# Designing a minibinder against profilin

The target was profilin, from Bilateria.

Target sequence: MDPGPDTIFHLGCTTSVQLQTCPSCVCREASLGVDNISPPKDKVKMNQLQNLLHDALISTEHVEHCCILRRKDVSLRASSVGFTLYQDQIQMFVDAFKNPPQTREDGLYFEDRHYKCVRADKNAVYAKCGKRGLVIVRTGSLLIVGTYNDNMYPSVCVEAVEKLADYFKEKGK

Starting binder sequence: SFMMDMFKRMNKEDRKMLWELFREERNKFSSKLRKIIDKYPNYGSLAERARKLAEEVKDDEEINKELFDFFID

Predicted structure:
């Protein structure tokens, strides 16, 4: 018996009875979180970077979630508490810088929302979905990602993320 | 300083893991930083050792950069 009917791509989202490749609908690769005990050094370093994210970004009250990615291996270095990221989302953040004109045209799909691109260049990608937004800033080795919701000021979020990125740049990262 | 702020926020288990990590990775550090780490070879109050280490290195830009790189890389 054939699999159930496969949906021909719907406007906005592809769904099917069987697993399909779609950013919002696919079976997820295992999260980069700690599913078993990782080496103590990785956990300690991740915890300290999480503390840095909270002090620099979350504490402003205008960053809802945030993370630090390492560009060369597309890996999550740290994320704020409660911010669950999957490998395909991390890859999408990195890929947003590969072709800025295309990113400006397409926007970003994240957490079942289409974010319209406001800025995309070699240094930063800003995108909005209504009053919600994504701020992604590139350094030499990292991406610093921040989000904001409808109770937060986008300009404060952007400033905080840019300031943290500048901090890493000054330290040679 | 980066080290002062980091140590202030660490819980007891994180401080234990960090100390073990410094001992394990000792050879990756400069001789200057190794000498400072070596001043604290014994188990004492983990909070006291962390505070003394952070205070000793707080104004040394080279050591702070070395520790920063260790945590980021």
């Amino acid at each position: 018996m054939d699999p159930g009917p496969d949906t021909i791509f719907h406007l906005g989202c592809t769904t099917s009875v069987q697993l399909q490749t779609c950013p919002s609908c696919v079976c997820r690769e295992a999260s980069l979180g700690v599913d078993n005990i990782s080496p103590p050094k990785d956990k300690v370093k991740m915890n300290q970077l999480q503390n840095l994210l909270h002090d620099a970004l979350i504490s402003t009250e205008h960053v809802e979630h945030c993370c630090i990615l390492r560009r060369k291996d597309v890996s999550l270095r740290a994320s704020s508490v409660g911010f669950t990221l999957y490998q395909d989302q991390i890859q999408m953040f990195v890929d947003a810088f590969k072709n800025p004109p295309q990113t400006r045209e397409d926007g970003l799909y994240f957490e079942d929302r289409h974010y319209k691109c406001v800025r995309a260049d070699k240094n930063a990608v800003y995108a909005k979905c209504g009053k919600r937004g994504l701020v992604i800033v590139r350094t030499g080795s990292l991406l610093i990602v921040g989000t904001y919701n409808d109770n937060m000021y986008p300009s404060v979020c952007v400033e905080a993320v840019e300031k943290l990125a500048d901090y890493f740049k000054e330290k040679g990262k | 300083s980066f080290m002062m702020d980091m140590f202030k926020r660490m819980n007891k288990e994180d401080r234990k893991m960090l100390w073990e990590l410094f001992r394990e990775e000792r050879n990756k550090f400069s001789s200057k930083l190794r000498k400072i780490i070596d001043k604290y070879p014994n188990y004492g109050s983990l909070a006291e050792r962390a505070r003394k280490l952070a205070e000793e290195v707080k104004d040394d830009e080279e050591i702070n950069k070395e520790l920063f790189d260790f945590f980021i890389d």

All structures and binding outcomes described here were computed, and none was measured.

## Helix 2 and the C-terminal helix

The first round made the swaps Asp14→Gln + Met17→Gln in the binder's helix 2. Asp14 had grazed profilin's Val44, Asn47 and Gln48, while Met17 had rested against Val44. The variant was superior to the starting design by the score and became the reference, the running best on which the next swaps were made. Gln14 lay lightly against the target's Gln48 and Asn51, Gln17 only brushed Val44, and the binder's Leu21 replaced Leu18 in packing there. A longer, neutral side chain at 14 may have suited this amide-rich surface, though the two effects could not be separated.

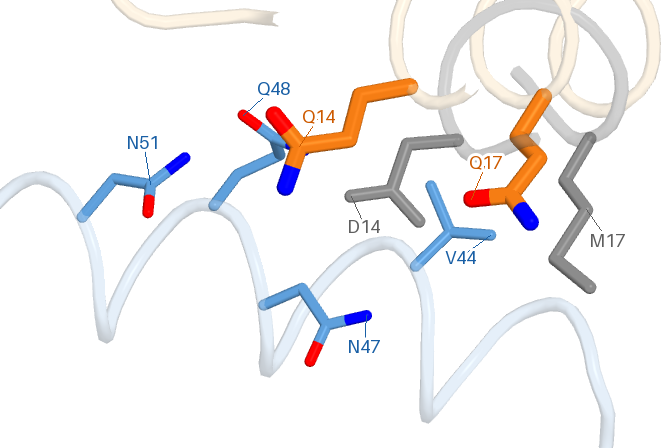
Asp14→Gln + Met17→Gln beside profilin's Val44, Asn47, Gln48 and Asn51, with old side chains in gray, new ones in orange and target residues in blue. In every panel, a dashed line is a polar contact in that particular model; a bond that most other predictions lack is treated as absent in the text.

Round 2 tried Phe68→Gln + Phe71→Asn in helix 5. Phe68 had nestled among the target's Tyr167, Phe168, Lys171 and Lys173. Phe71 had lain against Lys45 and Gln48, its backbone hydrogen-bonded to Arg77. By the score, the pair was far inferior. The variant could not be placed reliably on profilin, probably because two small amides buried much less nonpolar surface than the rings had.

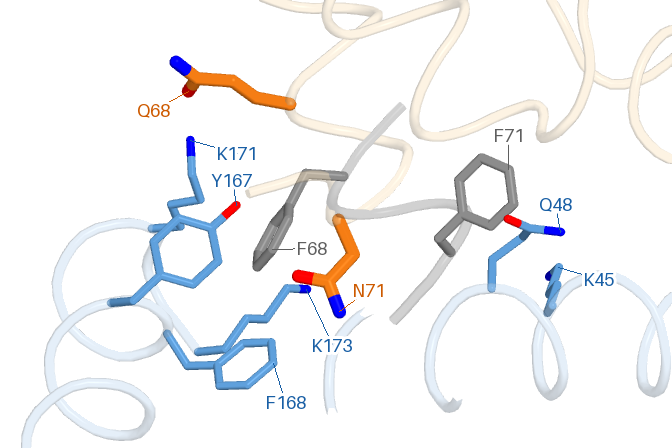
Phe68→Gln + Phe71→Asn, overlaid on the earlier pose, with profilin's Lys45, Gln48, Tyr167, Phe168, Lys171 and Lys173.

Round 3 combined Phe7→Tyr + Phe71→Met. Phe7, in helix 1, had made no lasting contact with the target, whereas Phe71 had touched Lys45, Gln48 and Arg77. This design proved superior by the score, and both swaps entered the reference. Tyr7 stayed clear of profilin, Met71 kept the ring's contacts, and the binder's Gln14 gained a hydrogen bond to Asn51. Flexible methionine may have fitted the target's long side chains more easily, although Tyr7 could have contributed indirectly.

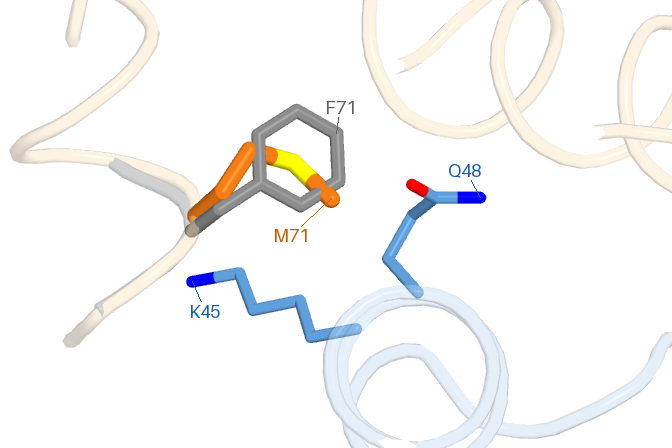
Phe71→Met next to profilin's Lys45 and Gln48.

## Charged contacts and their neighbors

Round 4 introduced Arg9→His + Asp69→Gln. Arg9 had formed a salt bridge with profilin's Asp55, packed along Asn51, Leu52 and Asp55, and made a backbone hydrogen bond to Asn51. Asp69 had been paired with Lys173. The score placed the variant far below the reference. His9 reached only Asp55, with a hydrogen bond and some packing, and Gln69 merely skimmed target residues 171 to 173. The binder's Gln14, Phe68 and Met71 also lost contacts with Asn51, Tyr167 and Arg77, respectively. Removing two salt bridges at once was a likely cause.

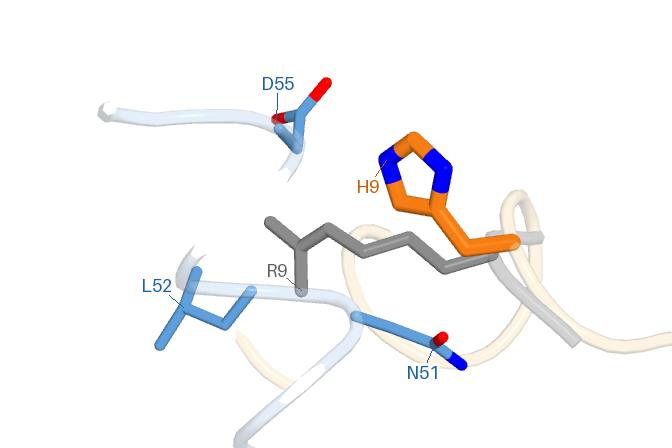
Arg9→His beside profilin's Asn51, Leu52 and Asp55.

Round 5 made the single swap Glu25→Ile in helix 2. Glu25 had lain against the target's Lys41, with which it had formed a salt bridge in the starting design. The result was far inferior by the score, and no dependable binding pose emerged. A branched hydrocarbon offered nothing to the lysine's charge, which may explain part of the loss.

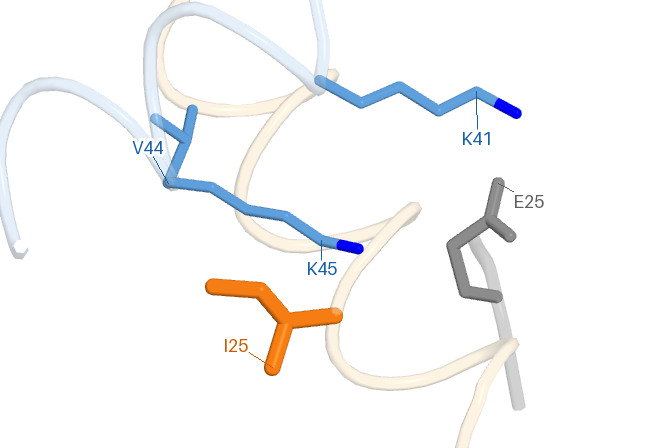
Glu25→Ile, overlaid on the earlier pose, near profilin's Lys41, Val44 and Lys45.

In round 6, Leu18→Met altered a residue that had only brushed profilin's Val44. The variant was superior by the score and became the reference. Met18 touched Val44 just as lightly, so the contacts did not explain the gain.

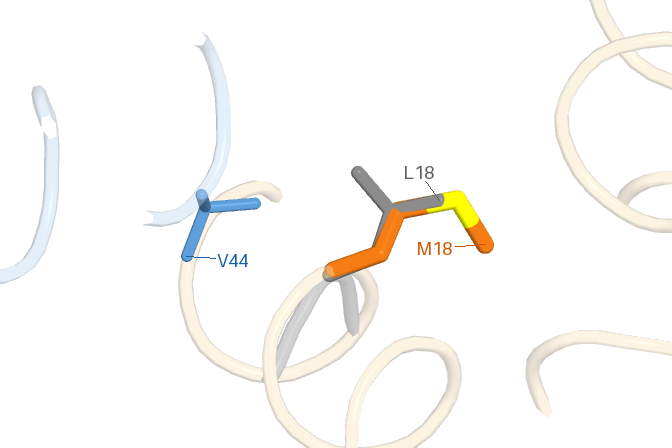
Leu18→Met near profilin's Val44, with the old binder overlaid on the new pose.

Round 7 paired Gln14→Glu + Met71→Phe. Gln14 had been hydrogen-bonded to the target's Asn51, and Met71 had by now been touching just Lys45 and Gln48. The pair was inferior by the score and was dropped. Phe71 kept that packing and added a backbone bond to Arg77, while the binder's Ile72 reached Leu142. However, Glu14 only grazed Gln48 and Asn51, and the binder's Arg9 lost its backbone bond to Asn51. The loosening around that asparagine may have outweighed the additions.

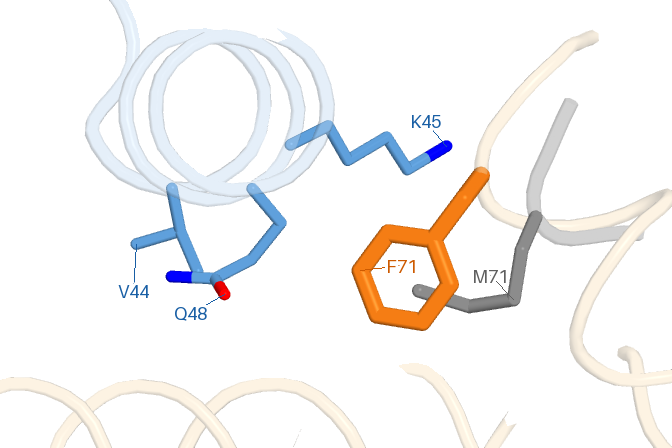
Met71→Phe beside profilin's Val44, Lys45 and Gln48.

## Outlying positions and the binder's C terminus

Round 8 tested Asn27→Gly + Lys35→Ser, in helices 2 and 3, where neither original residue had touched profilin consistently. The score rated the variant superior, and both swaps were carried forward. The new residues made no steady target contact either. Any benefit was presumably indirect, perhaps through the binder's own shape.

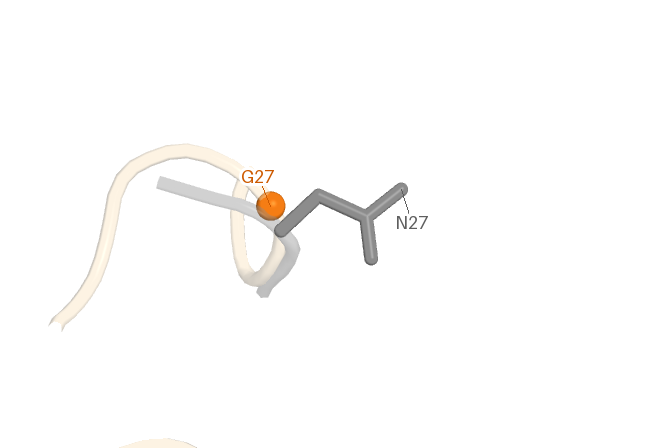
Asn27→Gly, with no target residue close enough to be drawn.

Round 9 brought Gln14→His + Asp73→Arg. Gln14 had bonded to the target's Asn51, and Asp73, the binder's terminal residue, had made a backbone hydrogen bond to Arg77. This design was far inferior by the score, and its placement on profilin was uncertain. A positive side chain near the target's Arg70 and Arg77 may have been repelled, but histidine could also have disturbed the Asn51 contact.

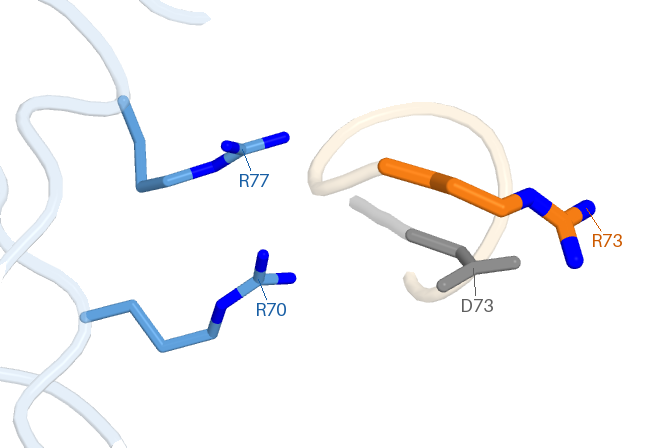
Asp73→Arg near profilin's Arg70 and Arg77.

The swaps in round 10 were Met18→Leu + Pro41→Ala. Met18 had skimmed the target's Val44, and the binder's Pro41 had sat in a loop with no regular target contact. By the score, the variant was superior, and it took over as the reference. Leu18 still only skimmed Val44, and Ala41 stayed off the interface, so the contacts offered no explanation. Because leucine alone had earlier scored below methionine, the loop swap may have mattered, but it was never tested by itself.

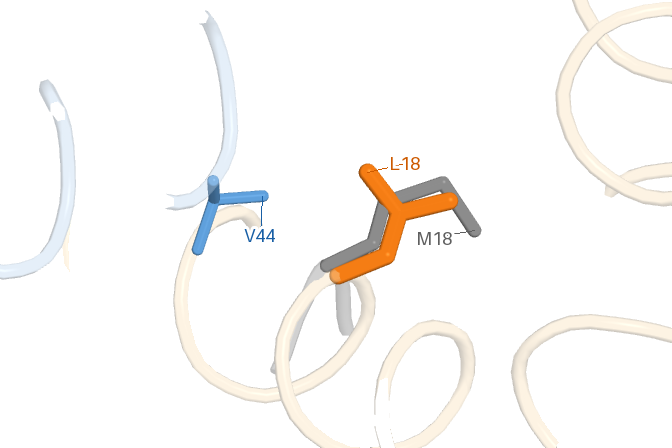
Met18→Leu near profilin's Val44.

Round 11 applied Leu21→Gly + Asp73→Phe. Leu21 had covered profilin's Lys41 and Val44, and the backbone of Asp73 had now been bonded to Arg70. The outcome was far inferior by the score, with no trustworthy pose. Glycine removed a packing side chain and tends to destabilize helices, while phenylalanine replaced an acid in basic surroundings. Either could have been responsible.

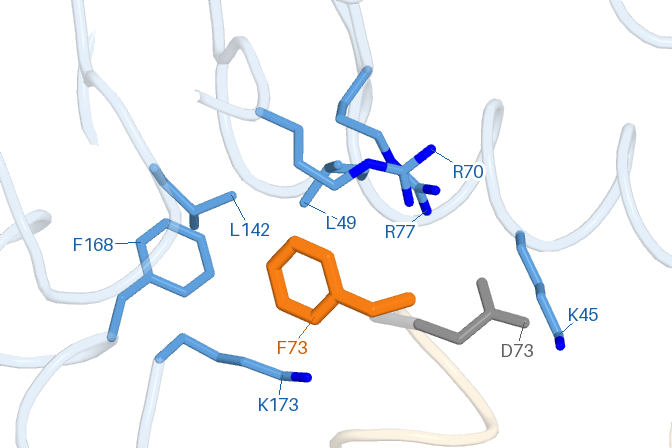
Asp73→Phe among profilin's Lys45, Leu49, Arg70, Arg77, Leu142, Phe168 and Lys173.

## Along profilin's helix from Lys45 to Asp55

Round 12 made Arg9→Thr alone, replacing the residue that had spanned the target's Asn51, Leu52 and Asp55 and paired with the charge of Asp55. The variant was far inferior by the score. Thr9 kept only packing against Asp55. The binder's Phe2 left Gln48 for Tyr167, Asp5 bonded to that tyrosine, and Phe68 lost touch with it. As with histidine, the shorter side chain apparently could not supply arginine's reach and charge.

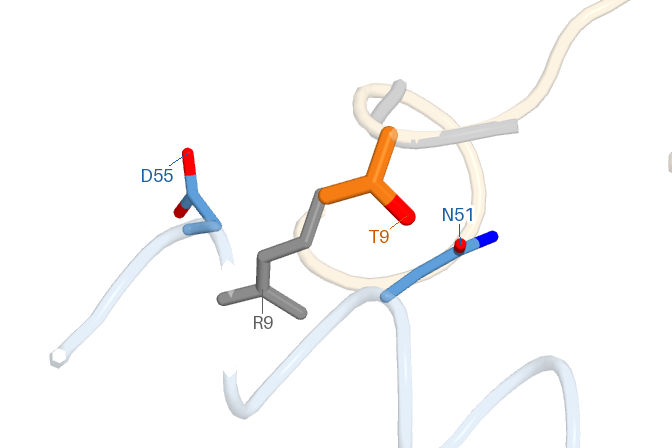
Arg9→Thr beside profilin's Asn51 and Asp55, with the old binder overlaid on the new pose.

Round 13 isolated Met71→Phe, at the position that had packed against the target's Lys45 and Gln48. The score judged it far inferior. Phe71 kept both contacts and gained the backbone bond to Arg77, but the binder's Phe2 lost Gln48, and Arg9 again lost its backbone bond to Asn51. The rigid ring may have shifted helix 1 on the target. This supported a role for methionine in the gain of round 3.

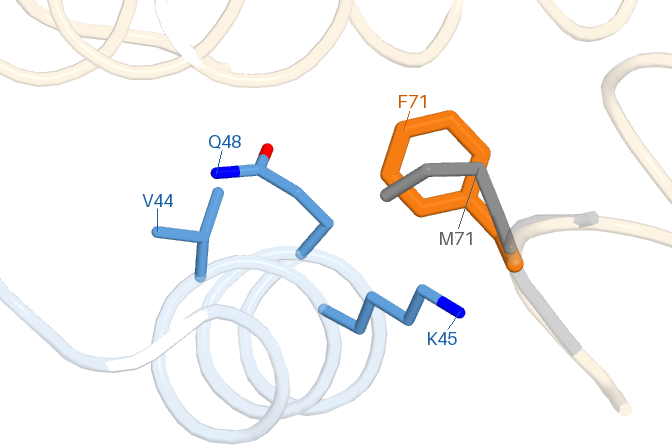
Met71→Phe with profilin's Val44, Lys45 and Gln48.

Round 14 examined Met71→Trp + Asp73→Glu. Met71 had lain on profilin's Lys45 and Gln48, and Asp73 had held Arg70 through its backbone. Together the swaps were far inferior by the score. Trp71 added packing on Leu49 and a hydrogen bond to Gln48, and Glu73 kept the backbone bond. Elsewhere, the binder's Phe2 and Asp5 moved onto Tyr167, while Phe2, Leu21 and Phe68 lost Gln48, Val44 and Tyr167, respectively. The bulky indole may have gained local contacts at the expense of the overall fit, though Glu73 could have shared the blame.

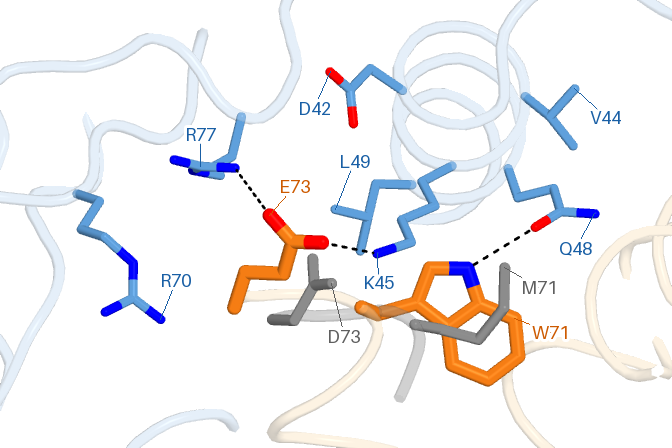
Met71→Trp + Asp73→Glu among profilin's Asp42, Val44, Lys45, Gln48, Leu49, Arg70 and Arg77.

Round 15 exchanged two residues through Met10→Gln + Gln14→Met. Met10, in the loop after helix 1, had brushed the target's Gln48 and Asn51, and Gln14 had bonded to Asn51. The exchange came out far inferior by the score. Gln10 hydrogen-bonded to both Gln48 and Asn51, and Met14 packed on Asn47 and Asn51 and made a backbone bond to Gln48. Yet the binder's Phe2 lost Gln48, Phe68 lost Tyr167, and Ile72 lost Phe168. The new polar bonds probably did not repay the lost nonpolar packing.

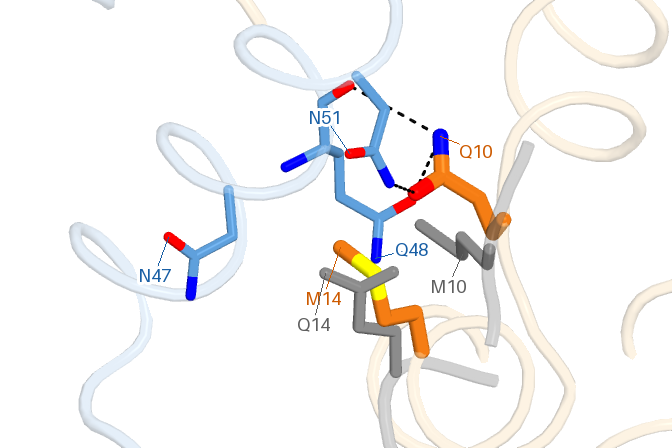
Met10→Gln + Gln14→Met beside profilin's Asn47, Gln48 and Asn51.

## Helix 5 and profilin's aromatic patch

Round 16 tried Phe68→Asp + Met71→Tyr. Phe68 had packed against the target's Tyr167, Phe168, Lys171 and Lys173, and Met71 against Lys45 and Gln48. The design was far inferior by the score and could not be positioned with confidence. Despite the nearby lysines, aspartate was probably a poor substitute for a ring on this aromatic patch, and tyrosine brought ring bulk back to position 71.

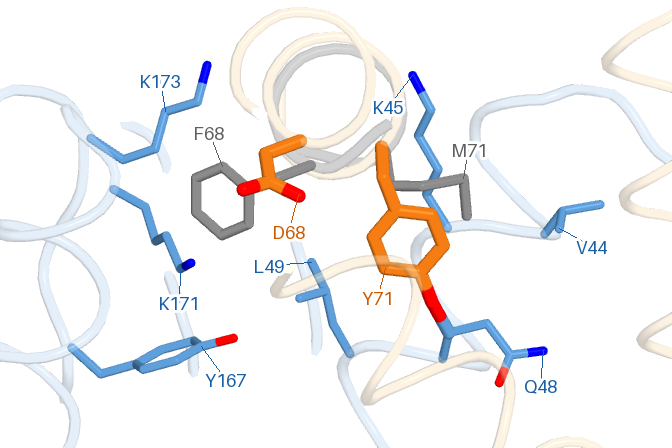
Phe68→Asp + Met71→Tyr near profilin's Val44, Lys45, Gln48, Leu49, Tyr167, Lys171 and Lys173.

Round 17 made Ile72→Phe. Ile72 had fitted against profilin's Leu49, Phe168 and Lys173, with a backbone hydrogen bond to Arg77. By the score, the swap was inferior. Phe72 retained Leu49 and Phe168 but lost the other two contacts, suggesting that the site accepted a larger nonpolar group only by displacing the backbone.

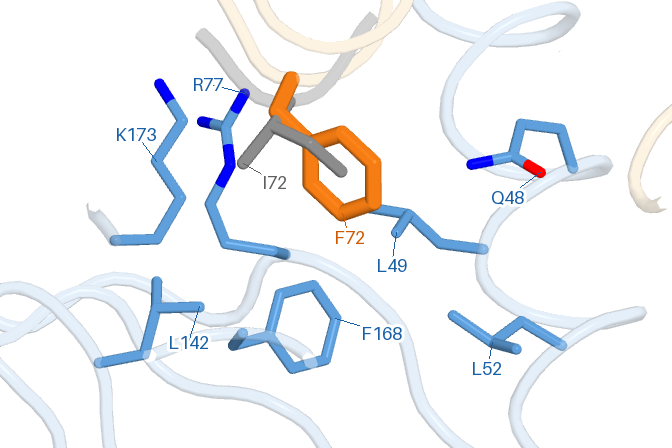
Ile72→Phe among profilin's Gln48, Leu49, Leu52, Arg77, Leu142, Phe168 and Lys173.

Round 18 combined Met71→Phe + Asp73→Gln, replacing residues that had packed on the target's Lys45 and Gln48 and bonded to Arg70, respectively. The variant scored as far inferior, and no reliable pose was found. Phe71 had already been costly alone, and neutralizing the side chain at 73 may have added to the penalty.

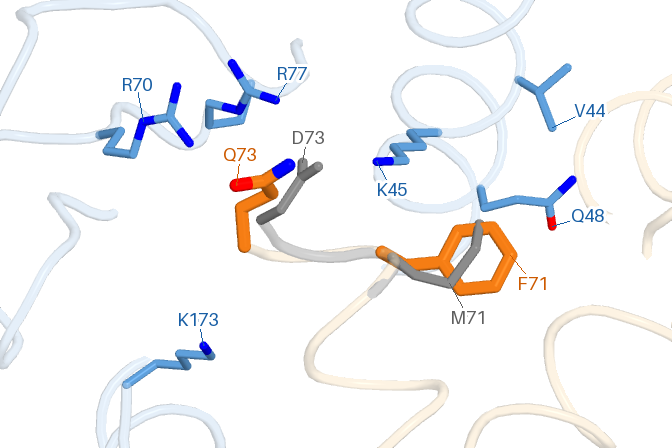
Met71→Phe + Asp73→Gln near profilin's Val44, Lys45, Gln48, Arg70, Arg77 and Lys173.

## What profilin wants from a binder

The best design overall was the reference from round 10. It was far superior to the start by the score, and its interface was predicted with confidence. It carried Phe7→Tyr + Asp14→Gln + Met17→Gln + Asn27→Gly + Lys35→Ser + Pro41→Ala + Phe71→Met.

Final binder sequence: SFMMDMYKRMNKEQRKQLWELFREERGKFSSKLRSIIDKYANYGSLAERARKLAEEVKDDEEINKELFDFMID

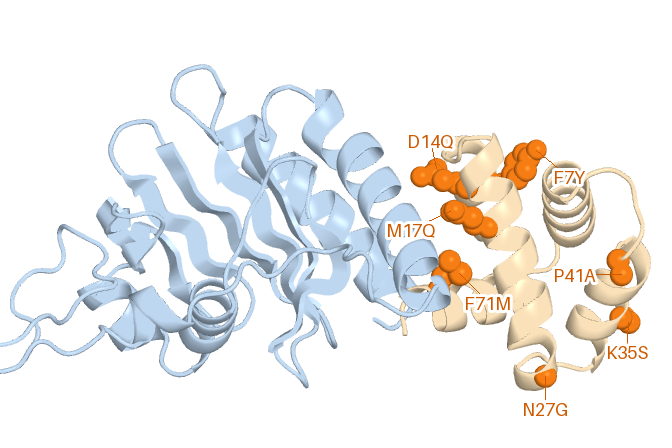
The whole final complex, with profilin in pale blue, the binder in pale orange and the side chains that differ from the start as orange spheres.

The predictions favored a nonpolar, closely fitted helix 5 on the binder. This meant an aromatic ring at 68 against profilin's Tyr167 and Phe168, flexible methionine at 71 along Lys45 and Gln48, and isoleucine at 72 against Leu49 and Phe168. The binder's Phe70, never varied, also held Lys45. Acids at 69 and 73 matched the basic surroundings of the target's Lys173, Arg70 and Arg77, although neither position was changed alone.

Elsewhere on the binder, the predictions favored long, positive Arg9 opposite profilin's Asp55 and glutamate over isoleucine at 25, near Lys41. With less direct evidence, they favored neutral Gln14 bonding to Asn51 and Leu21 covering Val44. The binder's Phe2 and Met6 completed the packing on Gln48.

The changes to avoid, by these predictions, were shorter residues at 9, rings at 71 or 72, and probably polar residues at 68 or a positive charge at 73. Extra local contacts did not help when established ones gave way, and every variant that was modelled as losing the packing of the binder's Phe68 on profilin's Tyr167 was far inferior by the score.